Side-chain replacements in a minibinder against MsrA

The target is peptide methionine sulfoxide reductase MsrA.

Target sequence: MNPSQSPSHTPDSRRREVATLGGGCFWCTEAVFNEICGVETVVSGYSGGELANPTYQQVSTGTTGHAEVVQITFNPDQISFRELLDVFFATHDPTTRNRQGADVGPQYRSIILYHTLDQKETAEAVITELNTANLWSAPIVTEVEPFQVFYPAEAYHHDYFKRNPRQPYCQLVIAPKIAKVRKKQGVKLKAV

Starting binder sequence: MKKLSELEFTEEDFEILRKALSEEEASFFANMGGDPSYTAEDLPEPIIEKLRKTGLYESLKRR

Modelled complex:
Amino acid sequence: MNPSQSPSHTPDSRRREVATLGGGCFWCTEAVFNEICGVETVVSGYSGGELANPTYQQVSTGTTGHAEVVQITFNPDQISFRELLDVFFATHDPTTRNRQGADVGPQYRSIILYHTLDQKETAEAVITELNTANLWSAPIVTEVEPFQVFYPAEAYHHDYFKRNPRQPYCQLVIAPKIAKVRKKQGVKLKAV
Amino acid sequence: MKKLSELEFTEEDFEILRKALSEEEASFFANMGGDPSYTAEDLPEPIIEKLRKTGLYESLKRR
Repeated sequence: MNPSQSPSHTPDSRRREVATLGGGCFWCTEAVFNEICGVETVVSGYSGGELANPTYQQVSTGTTGHAEVVQITFNPDQISFRELLDVFFATHDPTTRNRQGADVGPQYRSIILYHTLDQKETAEAVITELNTANLWSAPIVTEVEPFQVFYPAEAYHHDYFKRNPRQPYCQLVIAPKIAKVRKKQGVKLKAV
Repeated sequence: MKKLSELEFTEEDFEILRKALSEEEASFFANMGGDPSYTAEDLPEPIIEKLRKTGLYESLKRR
């Protein structure tokens, strides 16, 4: 039936797409993406390694192959995957292999786990553009790999920033990233 | 002496930390503060020296 296959250009409030991104400690990444209109859910977890149902402690050894990631459910008619990547690259250092600031280990690596070929192509294009713009003193090392499986993190990790505002990591690491997102042009933000 | 992870920090404490420490040093401090094995005396000496100049190091030890 061909009429149901016609492309729609009208925004659809029910459209959902999923992205899986690692940019260091998932408390940071979770807090950043929760600021953004069009983002419905942000779930912290583990992906990119072989170990099934890993614990935080196991991933923290740096031996499981897993990265700390967030899985983002978003409405692509309200915010595009490219716009999510613009936020992603603006809020972490994508040039440090197996590290994000003081968080050292492969679980903190910059990684995009693509769910579709379109996501892969978009990620590669954004990386090329950013490398051409020469914005960092080193090339981007972000991995672009196919998504396989996502393991949600333990419940105490969820909404960590909101629940632990006086914790030093929240005030010294996370809050500056949130401030950066809230100053970024072209990003529609949720009310505080 | 309490562990860094057990301390309660005020907004004034965070303002001092952000002013006294580089971004990398502040991140290092924050990581140690999330680990229950460390006290203020376990901080790297360069960080301790900077925090002594502010009075915060001695304040943290008293808490």

All structures here are computed, and every verdict on binding comes from a prediction rather than a measurement.

The first design makes Ala30→Glu in the binder's second helix, and it is predicted to bind worse than the starting sequence. Ala30 rests against the target's Tyr169 and Leu172, while the glutamate variant has no reliable placement on the target. A long, charged side chain probably fits poorly where a methyl group meets an aromatic ring and a leucine. The starting sequence remains the current lead.

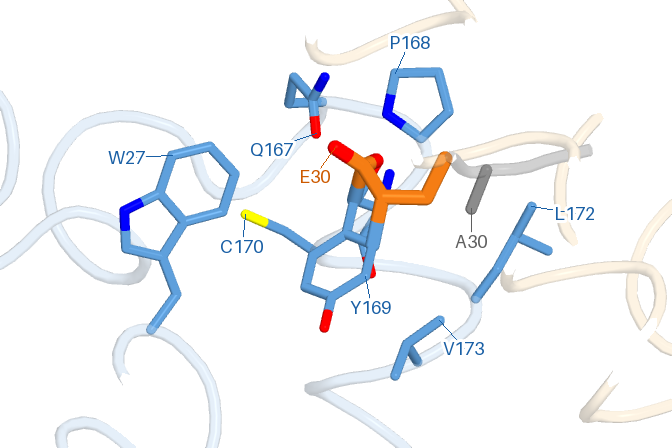
Ala30→Glu near the target's Tyr169 and Leu172, with the old side chain in gray, the new one in orange and target residues in blue. Here and below, any dashes link polar atoms that lie close in one sampled model; some don't hold up in repeat predictions, and the text doesn't count them.

With Thr10→Asp in a binder loop and Ala26→Phe in the second helix, computed binding goes down. Thr10 only grazes the target's Arg166, and Ala26 only grazes its Leu172. The variant's position is uncertain, so there are no new contacts to compare. A phenyl ring may crowd the interface, but the added charge could also be responsible. Neither replacement is kept.

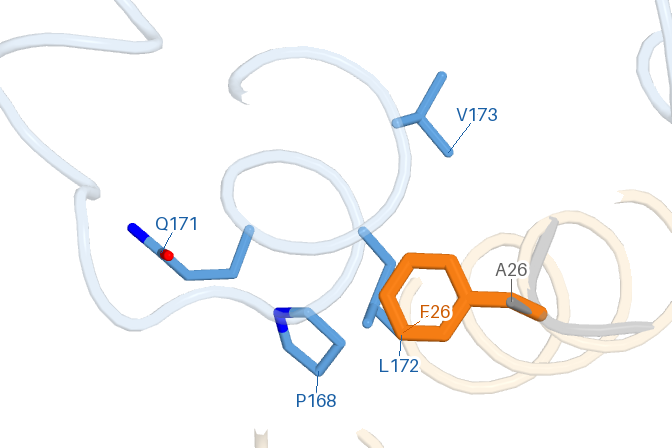
Ala26→Phe, with the variant overlaid on the earlier design's pose, beside the target's Pro168, Gln171, Leu172 and Val173.

Next is Gly33→Ala in the second helix, and predicted affinity rises sharply. Glycine makes only marginal contact with the target's Gln167, whereas alanine sits against the target's Pro168. The methyl group offers a nonpolar partner to the proline ring, and alanine also favors a helix more than glycine does, so both effects may contribute. This design becomes the current lead.

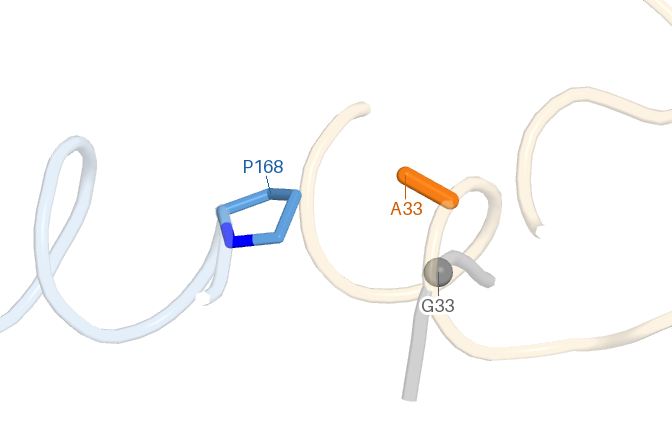
Gly33→Ala beside the target's Pro168.

Combining Arg18→Tyr in the first helix with Asn31→Tyr in the second has a strongly negative predicted effect. In the current lead, Arg18 hydrogen bonds to the target's Gln171, including its backbone, and Asn31 hydrogen bonds to the target's Asp103 and the backbone of Ala102. No dependable complex emerges for the variant. Bulky, rigid rings probably struggle to reproduce those polar contacts, though the blame cannot be divided between them. Both replacements are dropped.

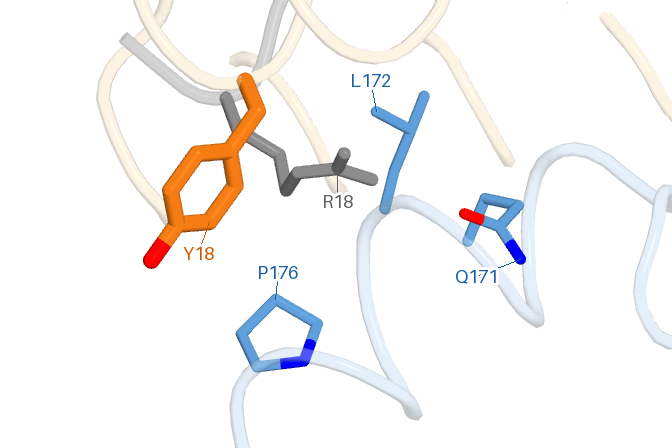
Arg18→Tyr with the target's Gln171, Leu172 and Pro176.

A design with Phe9→Leu in the binder's loop and Asn31→Lys is predicted to bind better. Phe9 lies against the target's Pro168, while the smaller leucine just brushes Pro168 and Arg166. At binder position 31, the asparagine's hydrogen bonds give way to packing against the target's Ala102 and a salt bridge with its Asp103. Pairing a positive charge with that aspartate is a plausible source of the gain, but neither replacement is tested alone. Both go into the current lead.

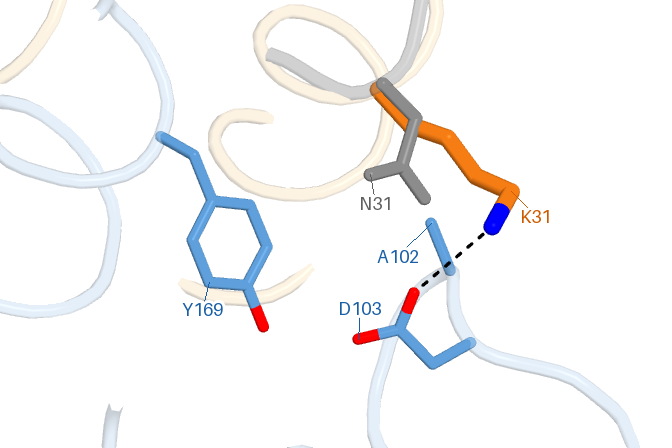
Asn31→Lys with the target's Ala102, Asp103 and Tyr169.

Predicted affinity falls steeply with Arg18→Trp and, in the second helix, Ser27→Thr. Arg18 had been hydrogen bonding to the target's Gln171, and Ser27 to the backbone of its Ala102. The variant cannot be placed with confidence. Tryptophan lacks arginine's flexible reach and multiple donors, which may matter most, although threonine's extra branch could also disturb the helix. The current lead stands.

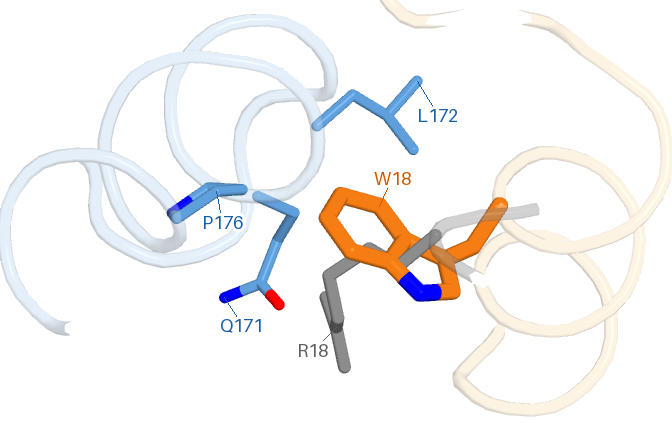
Arg18→Trp near the target's Gln171, Leu172 and Pro176.

At the same positions, Arg18→Asp with Ser27→Lys also sends computed binding far down. The same hydrogen bonds to the target's Gln171 and Ala102 are at stake, and again no trustworthy arrangement results. Aspartate is short and cannot donate a hydrogen bond to a backbone carbonyl as arginine can. Every design that replaces Arg18 does much worse, which suggests that it matters, although each carries a second replacement. This pair is discarded.

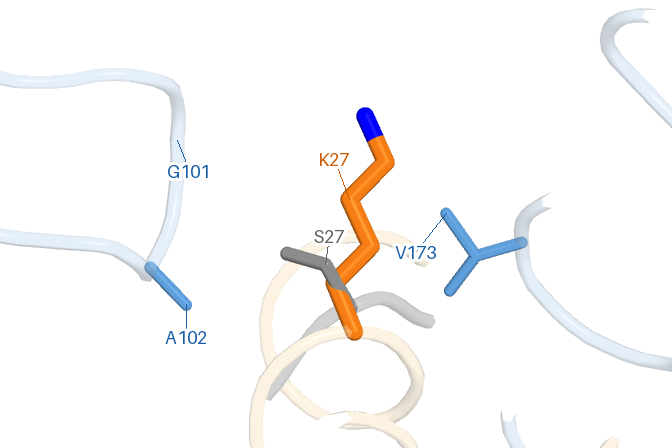
Ser27→Lys with the target's Gly101, Ala102 and Val173.

Phe14→Ala, alone in the first helix, is predicted to bind much worse. The phenylalanine spans the target's Pro168, Gln171 and Leu172, and with alanine the binder has no well-defined position. The loss belongs to this one replacement, most likely because a methyl group cannot cover the helical surface that the ring does. Phe14 stays.

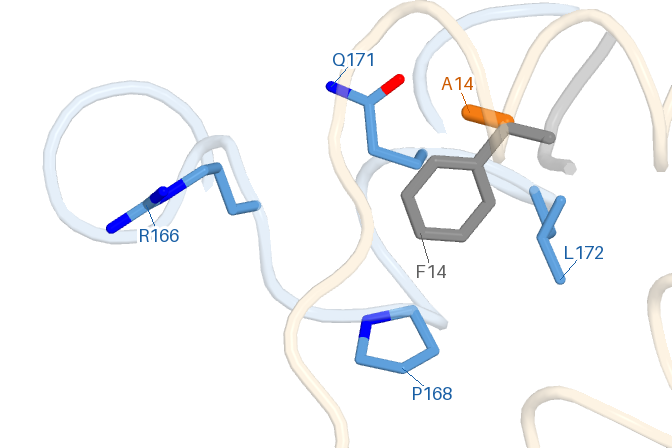
Phe14→Ala facing the target's Arg166, Pro168, Gln171 and Leu172.

For Leu9→Phe together with Leu17→Pro in the first helix, the predicted effect is strongly negative. Leu9 has only glancing contact with the target's Arg166 and Pro168, while Leu17 leans on its Leu172, and the variant yields no reliable contacts. Phenylalanine at position 9 was compatible with a defined complex in earlier designs, so proline is the likelier cause: it removes the leucine side chain and tends to break helices. Neither is carried forward.

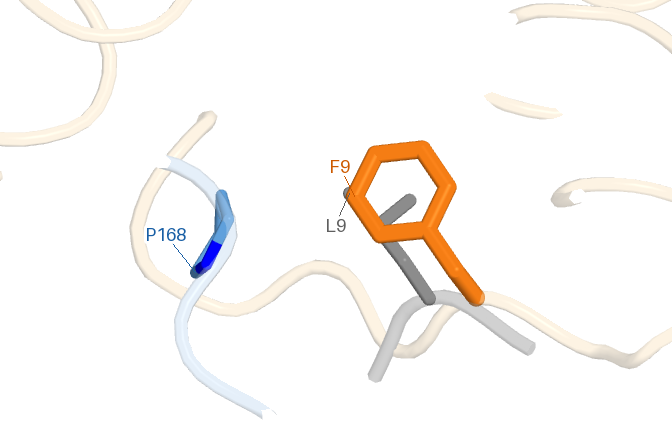
Leu9→Phe near the target's Pro168, with the variant superimposed on the earlier design's pose.

With Ala33→Trp, predicted affinity decreases greatly. Tryptophan still touches the target's Pro168, as alanine does, but a salt bridge elsewhere, between the binder's Glu23 and the target's Lys180, is lost. The large ring may shift how the binder sits. Taken with the glycine result, this suggests a space that suits a methyl group but not an indole. The current lead keeps Ala33.

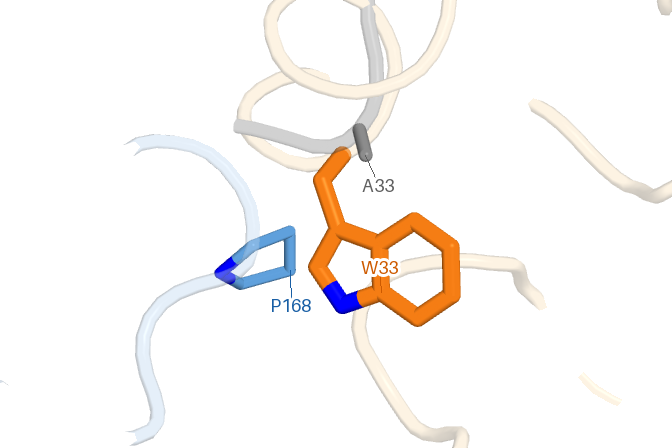
Ala33→Trp beside the target's Pro168.

Computed binding drops a long way for Phe14→Leu with Ser27→Glu. These replace the ring lying across the target's Pro168, Gln171 and Leu172 and the serine bonded to its Ala102 backbone, and the resulting complex is too uncertain to read. Leucine may cover too little surface, and glutamate may be repelled by the target's nearby Asp103. Both are set aside.

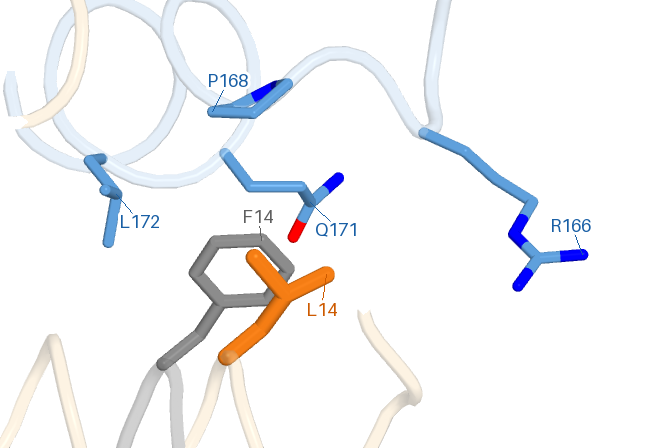
Phe14→Leu with the target's Arg166, Pro168, Gln171 and Leu172.

Phe14→Asn paired with Phe28→Thr in the second helix is likewise predicted to bind far worse. Asn14 still meets the target's Gln171 and Leu172 but loses Pro168, and Thr28 only skims the target's Ala102, against which Phe28 had packed. The binder's Ser27 also loses its hydrogen bond to that alanine's backbone. New contacts, from binder Glu24 to target Gly101 and binder Ala30 to target Pro168, apparently do not make up for the lost nonpolar surface. The current lead is unchanged.

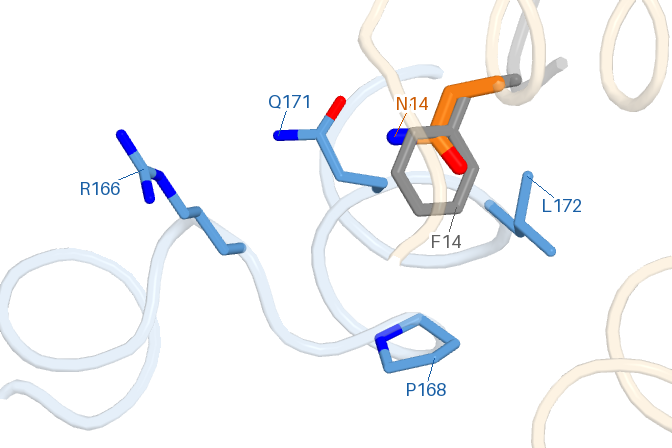
Phe14→Asn next to the target's Arg166, Pro168, Gln171 and Leu172.

With Phe14→Met and Phe28→Tyr, predicted affinity again falls sharply. Methionine keeps the target's Pro168 and Leu172 but gives up Gln171, while Tyr28 rests on the target's Ala102 just as phenylalanine does. The contacts point toward position 14, where a flexible nonpolar chain seems a poor substitute for a broad, flat ring. Neither replacement is retained.

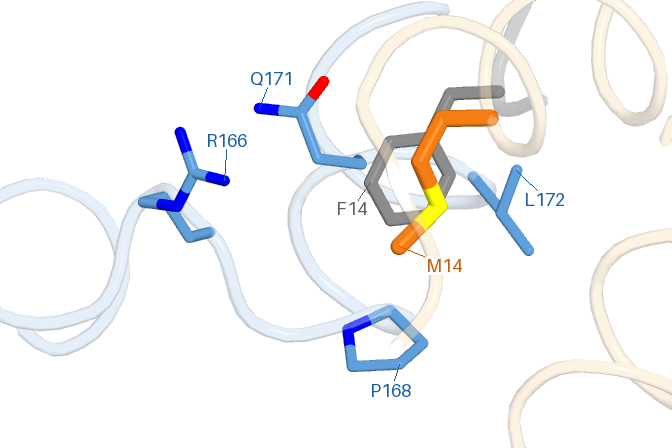
Phe14→Met near the target's Arg166, Pro168, Gln171 and Leu172.

Ala26→Leu with Phe28→Tyr leaves computed binding about the same. Ala26 lightly touches the target's Leu172 and Val173, and leucine settles against Leu172. Tyr28 keeps the contact with the target's Ala102, but the salt bridge from binder Lys31 to target Asp103 disappears, so a gain and a loss may cancel. Because Tyr28 is tolerated here, Met14 looks more clearly responsible for the preceding drop. The current lead stays as it is.

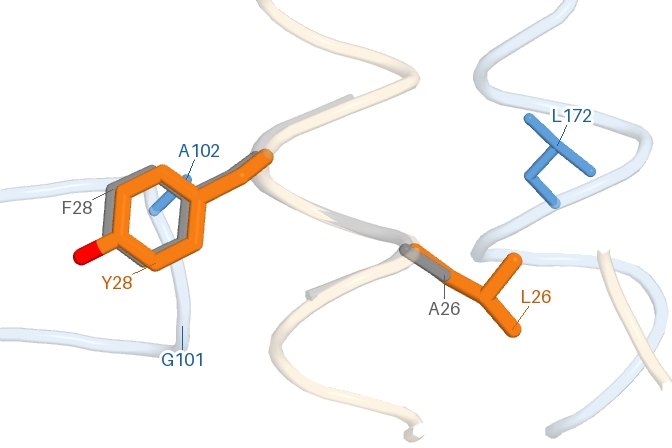
Phe28→Tyr and Ala26→Leu with the target's Gly101, Ala102 and Leu172.

The predicted effect of Phe28→Val with Gly34→Leu, both in the second helix, is positive. Gly34 has no steady contact, whereas leucine reaches the target's Trp27, Gln167 and Tyr169, and the binder's Lys31 gains packing against the target's Asp103. Against that, Val28 hardly reaches the target's Ala102, binder Ser27 loses its hydrogen bond to the same residue, and binder Glu24 loses a salt bridge with target Arg99. Covering the aromatic patch with leucine probably outweighs these losses, though the replacements are not separated. Both enter the current lead.

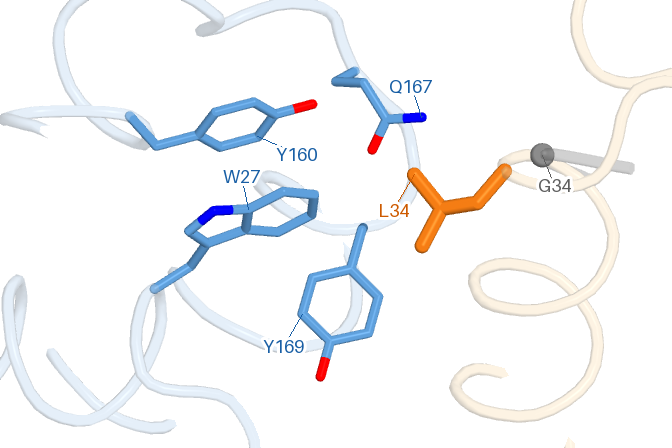
Gly34→Leu with the target's Trp27, Tyr160, Gln167 and Tyr169.

After Leu9→Glu, predicted affinity is essentially unchanged. Leucine's faint contacts with the target's Arg166 and Pro168 are exchanged for a hydrogen bond from the backbone of Glu9 to Arg166. That bond does not use the acidic side chain, which fits a loop position at the edge of the interface. Leu9 is retained.

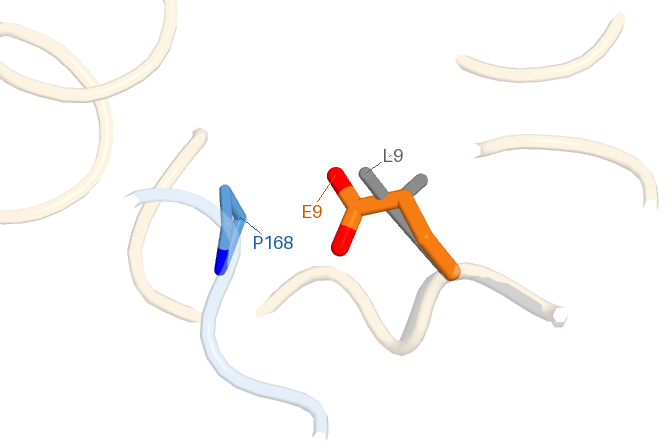
Leu9→Glu near the target's Pro168.

Ser27→Lys on its own is predicted to bind worse. In the current lead, serine only brushes the target's Ala102 and Val173. Lysine packs against both, hydrogen bonds to the backbone of the target's Gln100 and forms a salt bridge with its Asp103, while the binder's Lys31 loses its packing on Asp103. The contacts do not readily explain the decline, although the two lysines may be competing for one aspartate. Ser27 stays.

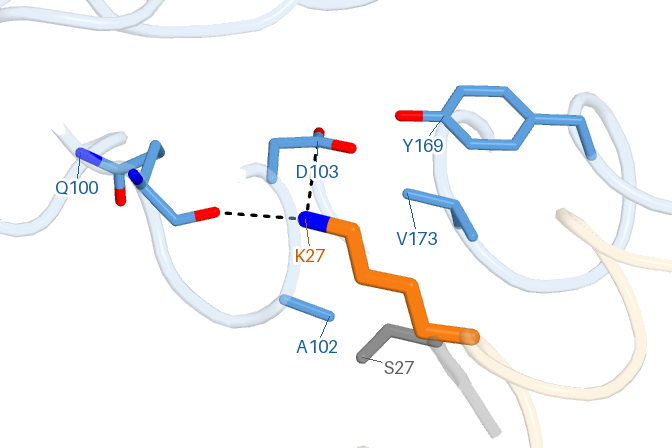
Ser27→Lys with the target's Gln100, Ala102, Asp103, Tyr169 and Val173.

The best design overall is the one that adds Phe28→Val and Gly34→Leu to Gly33→Ala, Phe9→Leu and Asn31→Lys. It is predicted to bind far better than the starting sequence, with a confidently modelled interface.

Final binder sequence: MKKLSELELTEEDFEILRKALSEEEASVFAKMALDPSYTAEDLPEPIIEKLRKTGLYESLKRR

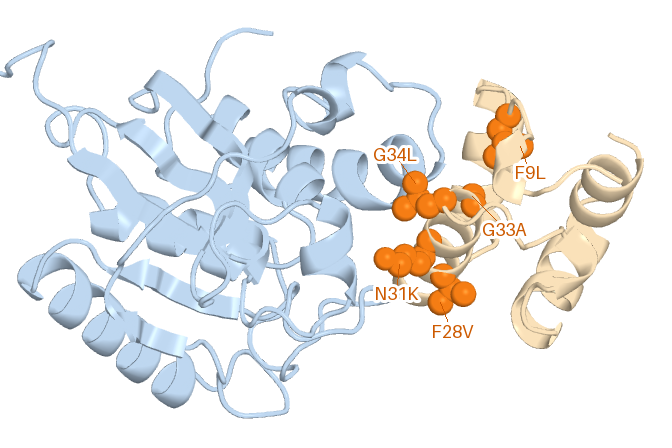
The whole final complex, with the target in pale blue, the binder in pale orange and the side chains that differ from the start as orange spheres.

Against this target, the predictions favor nonpolar coverage of the helical surface around its Pro168, Tyr169 and Leu172. On the binder, that means phenylalanine at 14, leucine at 17, and small alanines at 30 and 33, with Phe29 also lying against the target's Leu172. Leucine at binder position 34, introduced together with valine at 28, extends the coverage to the target's Trp27.

Around that core, the favored design has long, charged side chains matched to polar partners. The binder's Arg18 hydrogen bonds to the target's Gln171, and its Lys31 pairs with the target's Asp103 and hydrogen bonds to Tyr108. The binder's Glu11 and Glu23 form salt bridges with the target's Arg166 and Lys180, respectively, though neither glutamate is varied here. Binder positions 9 and 28 appear more tolerant.

The predictions argue against a smaller or more flexible residue at binder position 14, glutamate at 30, glycine or tryptophan at 33, and lysine at 27 alongside Lys31. On the evidence of paired replacements, they also favor keeping Arg18 and avoiding proline at 17.